Nanobody designs against an aryl-sulfate sulfotransferase

The target is an aryl-sulfate sulfotransferase from Alphaproteobacteria.

Target sequence: METAALAPVLDRRPIKRSVTIAGHATSISLEPMFWQGLQALAQEQGRSLASLVAAIDRIRGDNGLPSAIRQVLYARASERSEKRFSALSPIEPGSPPDH

Starting nanobody, numbered sequentially along the chain: QVQLVESGGGLVQAGGSLRLSCAASGIGGISLSAGWYRQAPGKERELVAGISSSGDSTYYADSVKGRFTISRDNAKNTVYLQMNSLKPEDTAVYYCAARFVLRGLRTYWGQGTQVTVSS

In silico complex, binder last:
Amino acid sequence: METAALAPVLDRRPIKRSVTIAGHATSISLEPMFWQGLQALAQEQGRSLASLVAAIDRIRGDNGLPSAIRQVLYARASERSEKRFSALSPIEPGSPPDH
Amino acid sequence: QVQLVESGGGLVQAGGSLRLSCAASGIGGISLSAGWYRQAPGKERELVAGISSSGDSTYYADSVKGRFTISRDNAKNTVYLQMNSLKPEDTAVYYCAARFVLRGLRTYWGQGTQVTVSS
């Protein structure tokens, strides 16, 4: 990863948008790259942006919604690397029993 | 809580085809990467094929390249493995594995489906 790739990330301010969750408007502030990532993930999963945000809201626990969204998008980015494919390890929770 | 259920295994003659399915149920979390592993008796479990959340990136073990195709339908939370030109050495229990974001990134495994290829 080139050093120049960091400058555009640091150069962008959060954008505040309203998203309807369960019939209620919710205000969310995210940097443009995360709005783009959310839209891409929603498209990948064949669902609306609002539906995806609602799903994240349900699982966020004690995290603020913007933080939970960023963490989901980070996990997605990590899964797209070649090394992350090979990290489907049997030692993780829920691994099937060995013979 | 997420459950993965494999289906489509069975007995097939060499040269034949099977299509395995892995359906996620028990709604929760955001589905990410998924894959198929296999384990023959007395052998270590091996990664057979993997697919990214979007489906744009795939991985295949050398032993199955050109014969197996992994795909996914994210609207149905289902991952597929199309197995063509099957060989006796493909005989194994096939397990699907998928990563979900719930409270953290977690890997879930199915119970396995038997594939037996007769010569």

All structures and binding outcomes here are computed predictions rather than measurements.

1. True or false: S52L/S53N would cost the binder some of its binding. False; predicted binding is about the same. In CDR2, L52 lies against target E79 and R80, where serine met target F85. Binder position 53 gives up its hydrogen bond to target E44, while binder W109 gains contact with target P90. The gains and losses may cancel, and the starting design remains the current lead.

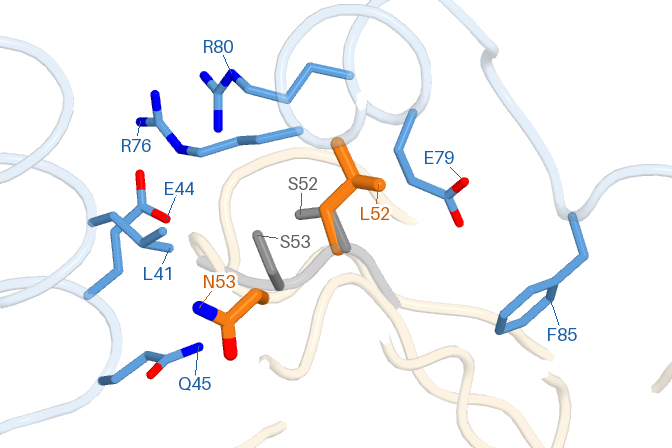
S52L/S53N near target E44, E79, R80 and F85, with old side chains gray, new ones orange and target residues blue. These views use one predicted model apiece and draw its polar contacts as dashes; only those that persist from model to model count as bonds in the text.

2. Is complex formation favoured or disfavoured by G29I/L32G/I51L? Disfavoured, the prediction says, and the lead stays. Binder L32 rests against A75, R76 and E79 on a target helix, whereas binder G29 and I51 only graze the target. Removing the leucine side chain is a plausible cause, but the variant cannot be placed reliably, so its contacts are unknown.

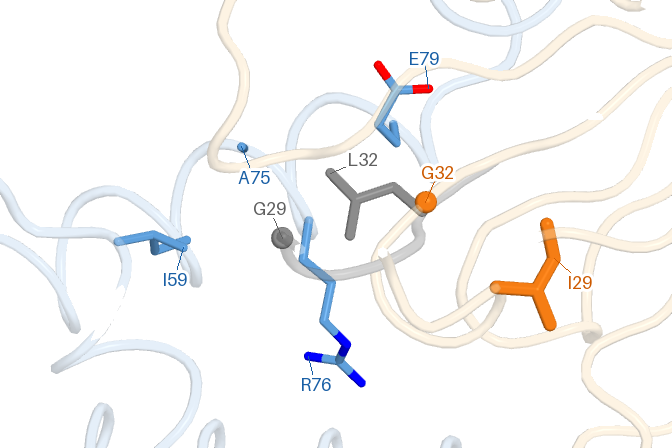
L32G/G29I laid onto the earlier design's pose, with target I59, A75, R76 and E79.

3. Please excuse the basic question, but what does L32H/L102Y do to affinity? It reduces predicted affinity, so neither replacement is kept. Histidine is more polar and rigid than leucine and may fit poorly beside target A75 and R76. Binder L102 had only marginal contact with target I59. Without a dependable pose, we cannot assign the loss to either.

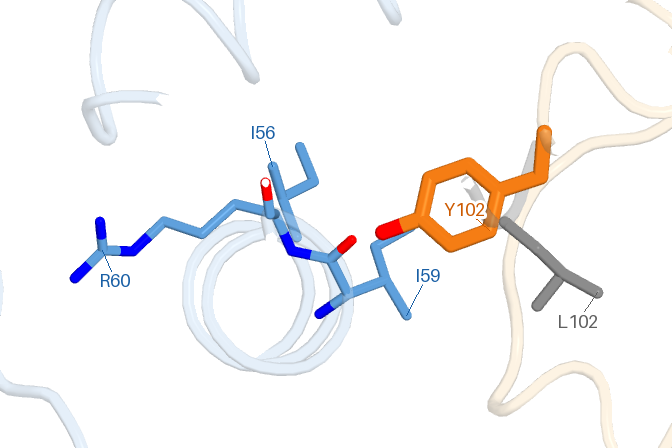
L102Y laid onto the earlier design's pose, with target I56, I59 and R60.

4. Is S53A/S54T deleterious to binding? Yes, it is predicted to be, and we keep the lead. Binder S53 and S54 hydrogen-bond to target E44 and R80, respectively. Alanine removes one hydroxyl, and threonine adds a methyl group beside the other. Either could disturb this polar patch, though the new pose is too uncertain to tell.

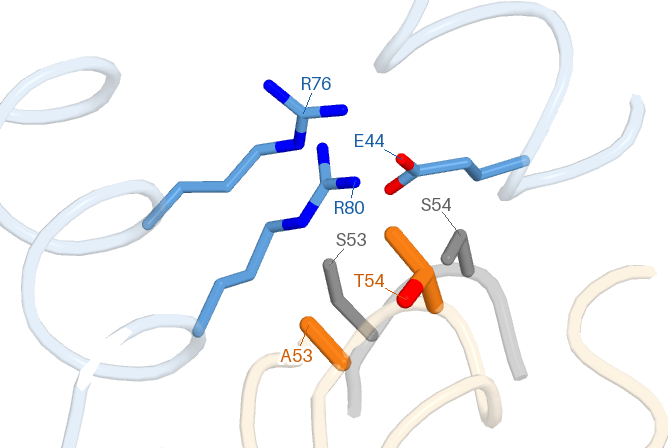
S54T/S53A beside target E44, R76 and R80.

5. True or false: S52Y/S54Y/T107V would cost some binding. True; modelled binding falls, and the lead is unchanged. Two large rings replace serines that sat against target F85, E44 and R80, while binder T107 had no consistent partner. Crowding at CDR2 is a reasonable guess, with no trustworthy pose to confirm it.

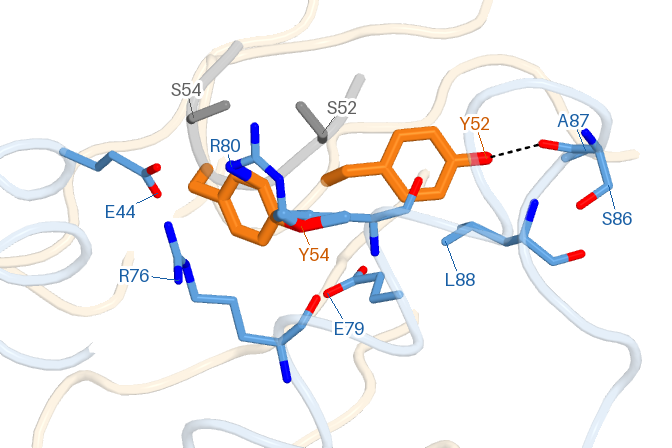
S54Y/S52Y with target E44, R76, E79 and R80.

6. Does S57I/Y59D favour or disfavour the complex? It favours it in the prediction. Both old side chains lay against target F85. Now I57 rests on target R80 and R84, and D59 just reaches R84. Isoleucine may suit the carbon stems of those arginines, and aspartate their positive charge, but the effects are not separated. This design becomes the current lead.

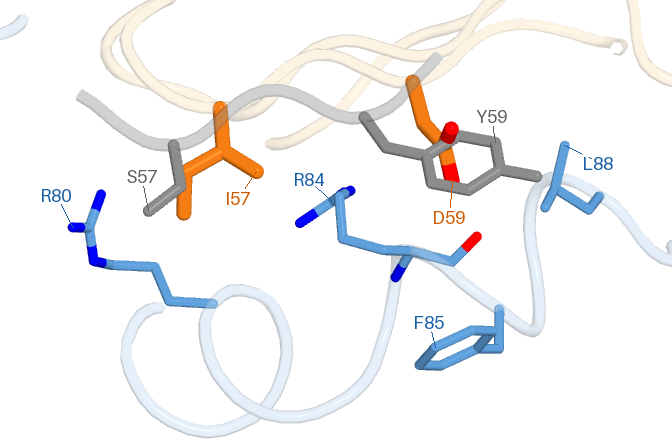
S57I/Y59D with target R80, R84, F85 and L88.

7. What does G28E/S31N do to affinity? It leaves predicted affinity about where it was, so the lead stays. N31 keeps serine's hydrogen bond to target Q45, understandably, since that bond uses the binder's backbone. G28 only brushed target I59, and E28 finds no lasting partner. Elsewhere, new contacts with target I59 and V72 may offset those binder W109 loses with target G94, S95 and P96.

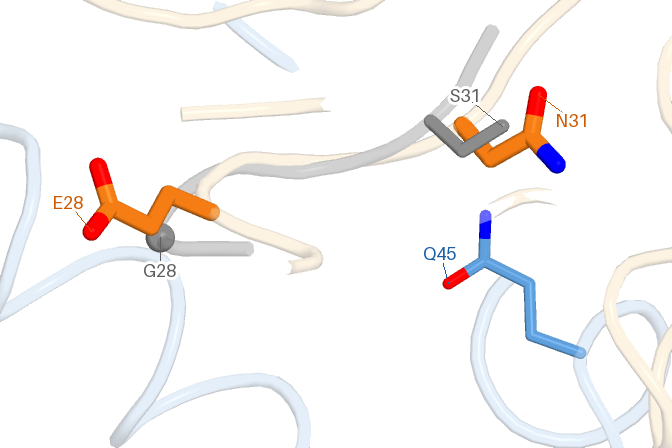
S31N/G28E with target Q45.

8. Is I30S/T58V/D59N deleterious to binding? Yes, severely so by computation, and it is set aside. Binder I30 nestles against target L52 and I56, a hydrophobic surface that a small polar serine would cover poorly. Binder T58 and D59 only skim target R84, although D59N also removes a charge. Position 30 is the natural suspect, but no reliable pose emerges to check.

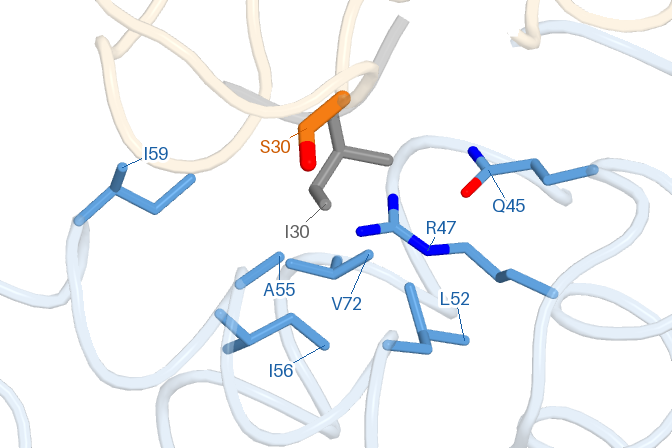
I30S among target L52, A55, I56, I59 and V72.

9. True or false: I30M/L32Q/D59H would weaken binding. True; some predicted binding is lost, and the lead holds. Methionine keeps position 30 hydrophobic but changes the shape offered to target L52 and I56. Glutamine makes position 32 polar, and histidine removes the negative charge near target R84. Any of these could matter, since the variant's placement is unresolved.

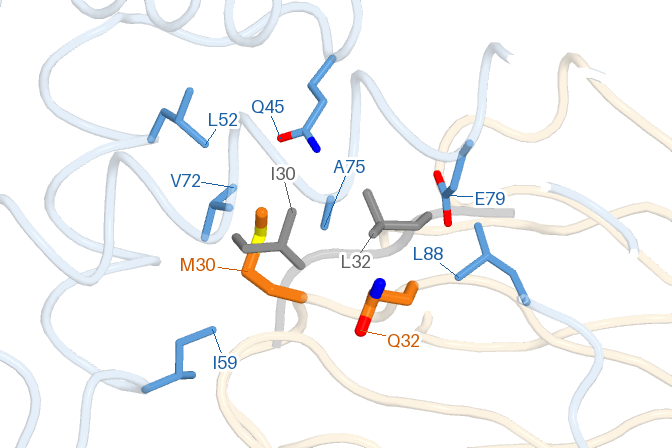
I30M/L32Q with target L52, V72, A75 and E79.

10. Is complex formation favoured or disfavoured by S54G/V101I/L102V? Favoured, as modelled. In CDR3, I101 settles against target V72, which the shorter valine hardly reached, and position 102 stays marginal at target I59. G54 surrenders serine's hydrogen bond to target R80 and most of its contact with E44. Better hydrophobic contact may outweigh that loss, or glycine may relax CDR2. All three replacements enter the current lead.

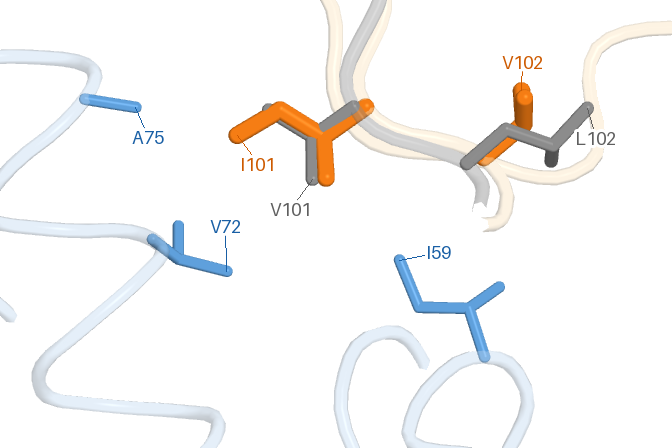
V101I/L102V with target I59, V72 and A75.

11. A basic question again: what does S31Y/S33G/S52N do to affinity? It lowers computed affinity, and the lead stands. Y31 retains the backbone bond to target Q45 but lacks serine's additional hydrogen bond there. G33 loses the hydrogen bonds to target E79 and most contact with F85, while position 52 remains peripheral. The lost bonds may explain the drop in this particular sequence.

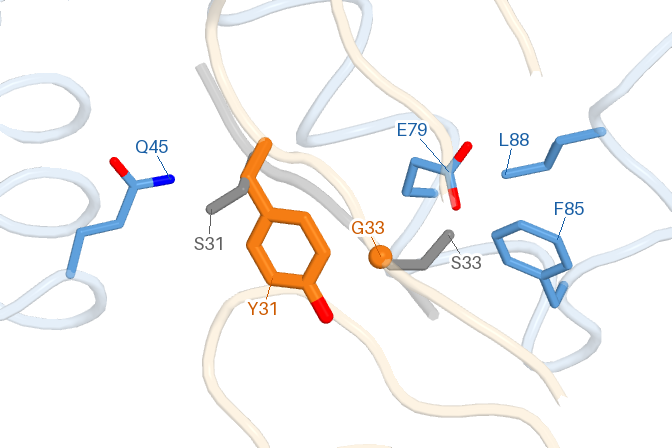
S33G/S31Y with target Q45, E79 and F85.

12. Is S31Y/I51R/R99K deleterious to binding? No; it is predicted to be advantageous. Y31 keeps the backbone bond to target Q45 and now leans on that residue in place of serine's second bond. Position 51 still only grazes target F85. K99 preserves the salt bridge to target E79 but loses arginine's bond to the backbone of target A87. Binder I30, S33 and S53 gain contact with target L52, E79 and E44, respectively, though other contacts with E79 go. The benefit may lie in the overall fit, and this becomes the current lead.

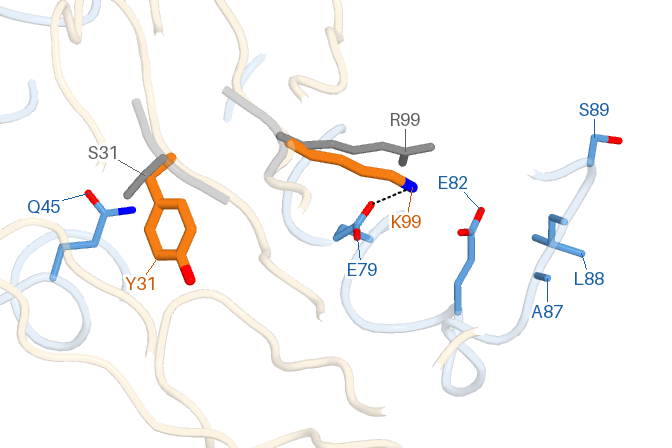
R99K/S31Y with target Q45, E79 and A87.

13. True or false: Y31H/R51Y/S52L/R103W would cost some binding. True, according to the prediction, so none is kept. L52 fits against target R80, K83, R84 and F85, where serine made little contact, and W103 meets target G61. H31 keeps the backbone bond, and position 51 stays marginal. However, binder S53 loses its hold on target E44 and Q45, and binder S33 its close fit with target E79. The added contacts apparently do not compensate.

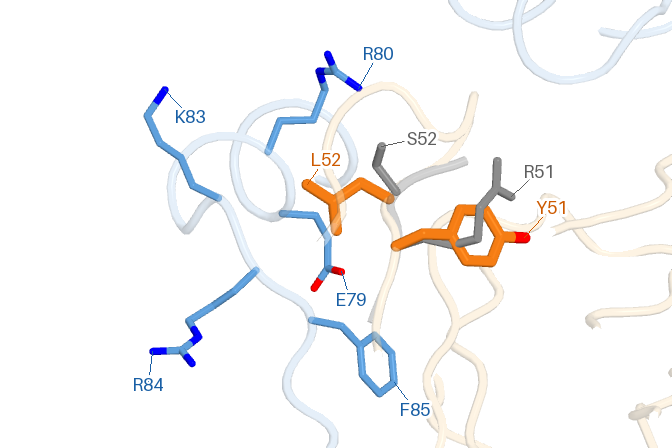
S52L/R51Y with target R80, K83, R84 and F85.

14. Does G50V/G54H/D59V favour or disfavour the complex? It strongly disfavours the modelled complex, and the lead stays. H54 presses against target E44 and R80, V59 loses aspartate's contact with target R84, and position 50 trades a faint touch on target F85 for one on L88. The binder shifts, and its S53 leaves target E44 and Q45. Side chains in place of the two glycines may force that move.

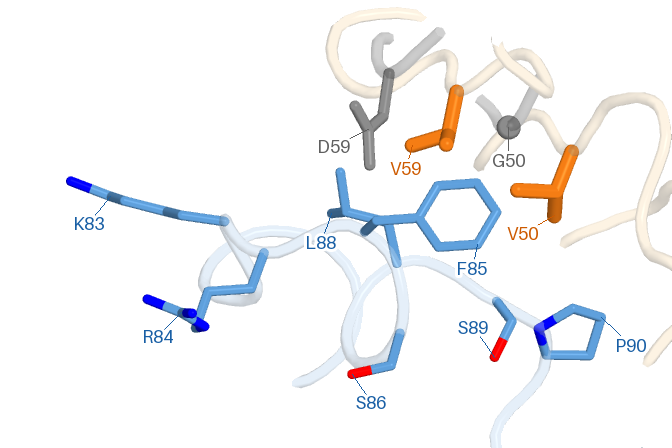
D59V/G50V with target R84, F85, S86 and L88.

15. What happens to affinity with L32F/R51I/D59Y? Predicted affinity falls sharply, so we retain the lead. F32 adds target E79 to leucine's contacts with A75 and R76, Y59 keeps target F85 but loses R84, and position 51 remains marginal. The pose moves, separating binder I30 from target A55 and binder S53 from target E44 and Q45. The larger rings may be accommodated at the expense of those contacts.

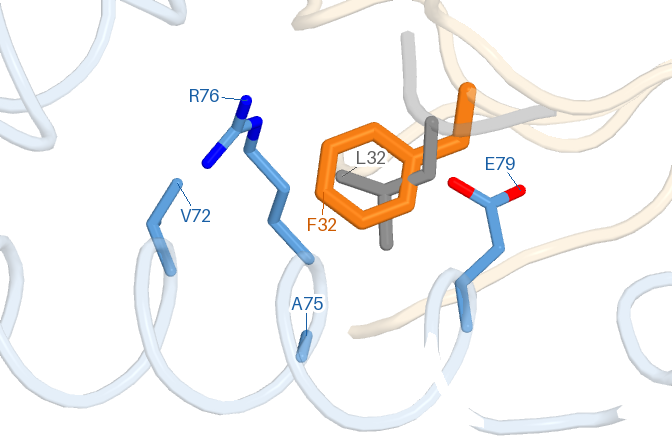
L32F with target V72, A75, R76 and E79.

16. Is S33N/G50L/S53N deleterious to binding? Yes, in the computed result, and it is not carried forward. N33 still hydrogen-bonds to target E79 but fits less closely than serine. N53 bonds to target E44 instead of Q45, and L50 lies on target F85, which glycine scarcely reached. These contacts alone do not explain the loss, but once again a side chain at binder position 50 accompanies a displaced pose.

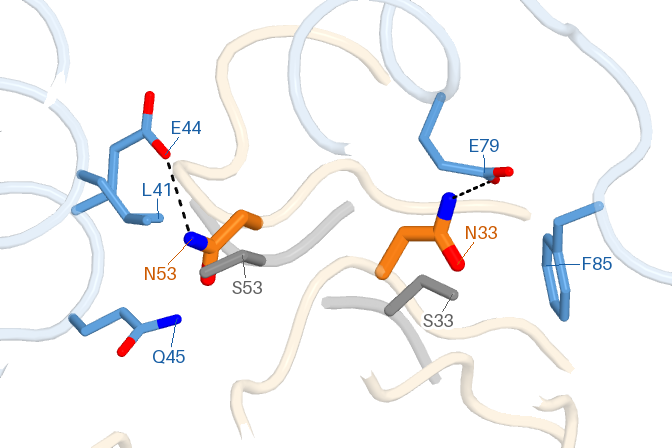
S53N/S33N with target E44, Q45, E79 and F85.

17. True or false: G50V/R51W/S52N/R103H would weaken binding. True, and the predicted loss is large, leaving the lead in place. V50 meets target F85, but W51 and H103 lose even the arginines' faint contacts, and N52 only skims target E79 and E82. The binder moves, breaking its S53 hydrogen bond to target Q45 and its D56 salt bridge to target R80. Filling position 50 is again suspect, though not isolated.

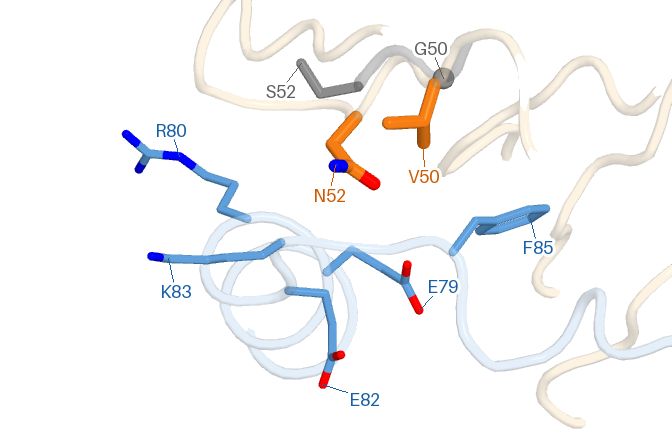
S52N/G50V with target E79, R80, E82 and F85.

18. Is complex formation favoured or disfavoured by S33G/S52N/K99R/F100W? Favoured, by prediction, and this becomes the current lead. The restored R99 keeps the salt bridge to target E79 and also lies along target F85 and R84, despite the latter's like charge. G33 gives up its bond to target E79, but binder L32 and L105 gain contact there. N52 stays peripheral, and position 100 still has no regular partner. Recall that S33G/S52N was part of the poorer design 11: the surrounding sequence seems to matter, perhaps through how well other residues cover target E79.

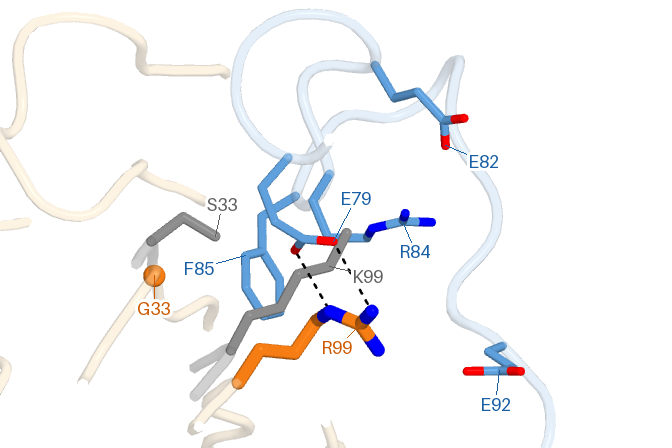
K99R/S33G with target E79, R84 and F85.

19. Forgive a simple question, but what does G35M/G54K/R99H do to affinity? It greatly reduces expected affinity, and the lead stays. Histidine is shorter than arginine and mostly uncharged, so it probably cannot sustain the salt bridge to target E79. Long side chains also replace glycines near target F85 and E44. With no credible pose, we cannot distinguish lost charge from crowding.

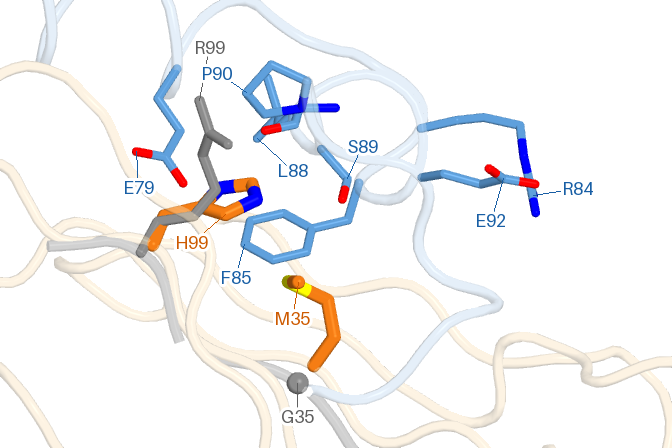
R99H/G35M with target E79, R84, F85 and L88.

Design 18 is the best overall, with a confidently modelled interface and far better predicted binding than the start. It carries S31Y/S33G/I51R/S52N/S54G/S57I/Y59D/F100W/V101I/L102V, with position 99 back at its original arginine.

Final sequence: QVQLVESGGGLVQAGGSLRLSCAASGIGGIYLGAGWYRQAPGKERELVAGRNSGGDITDYADSVKGRFTISRDNAKNTVYLQMNSLKPEDTAVYYCAARWIVRGLRTYWGQGTQVTVSS

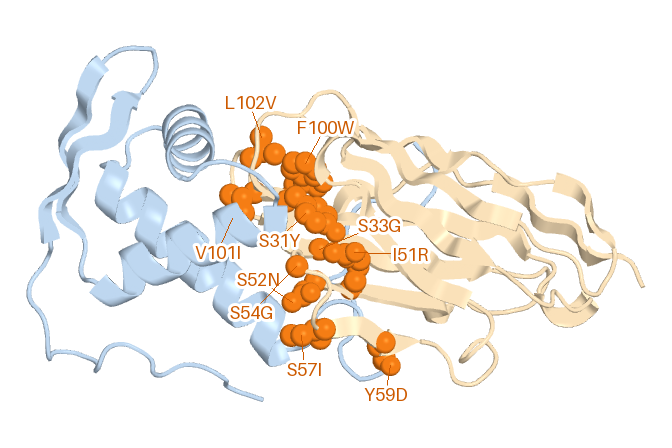
The whole final complex, with the target pale blue, the binder pale orange and side chains that differ from the start as orange spheres.

So what does this target want from a binder? The predictions favour branched aliphatic side chains against its helices: binder I30 on target A55 and I56, binder L32 on target A75, R76 and E79, binder I101 on target I59 and V72, and binder I57 along target R80 and the nearby loop residue K83.

They also favour specific polar partners. Target E79 pairs with a positive side chain at binder position 99, either arginine or lysine, and target R80 with binder D56. Target E44 and Q45 form hydrogen bonds with the small binder S53, supported by binder N74 and the backbone at position 31. The target loop from F85 onward meets binder Y37, L47 and D59.

The predictions argue against enlarging binder G50, putting anything larger than serine at 54, or replacing I30, L32 or D59. They also discourage removing the positive charge at 99, and adding bulk that gains local contact while pulling binder S53 off target E44 and Q45. Because every design combines replacements, these preferences are inferences from the pattern of results.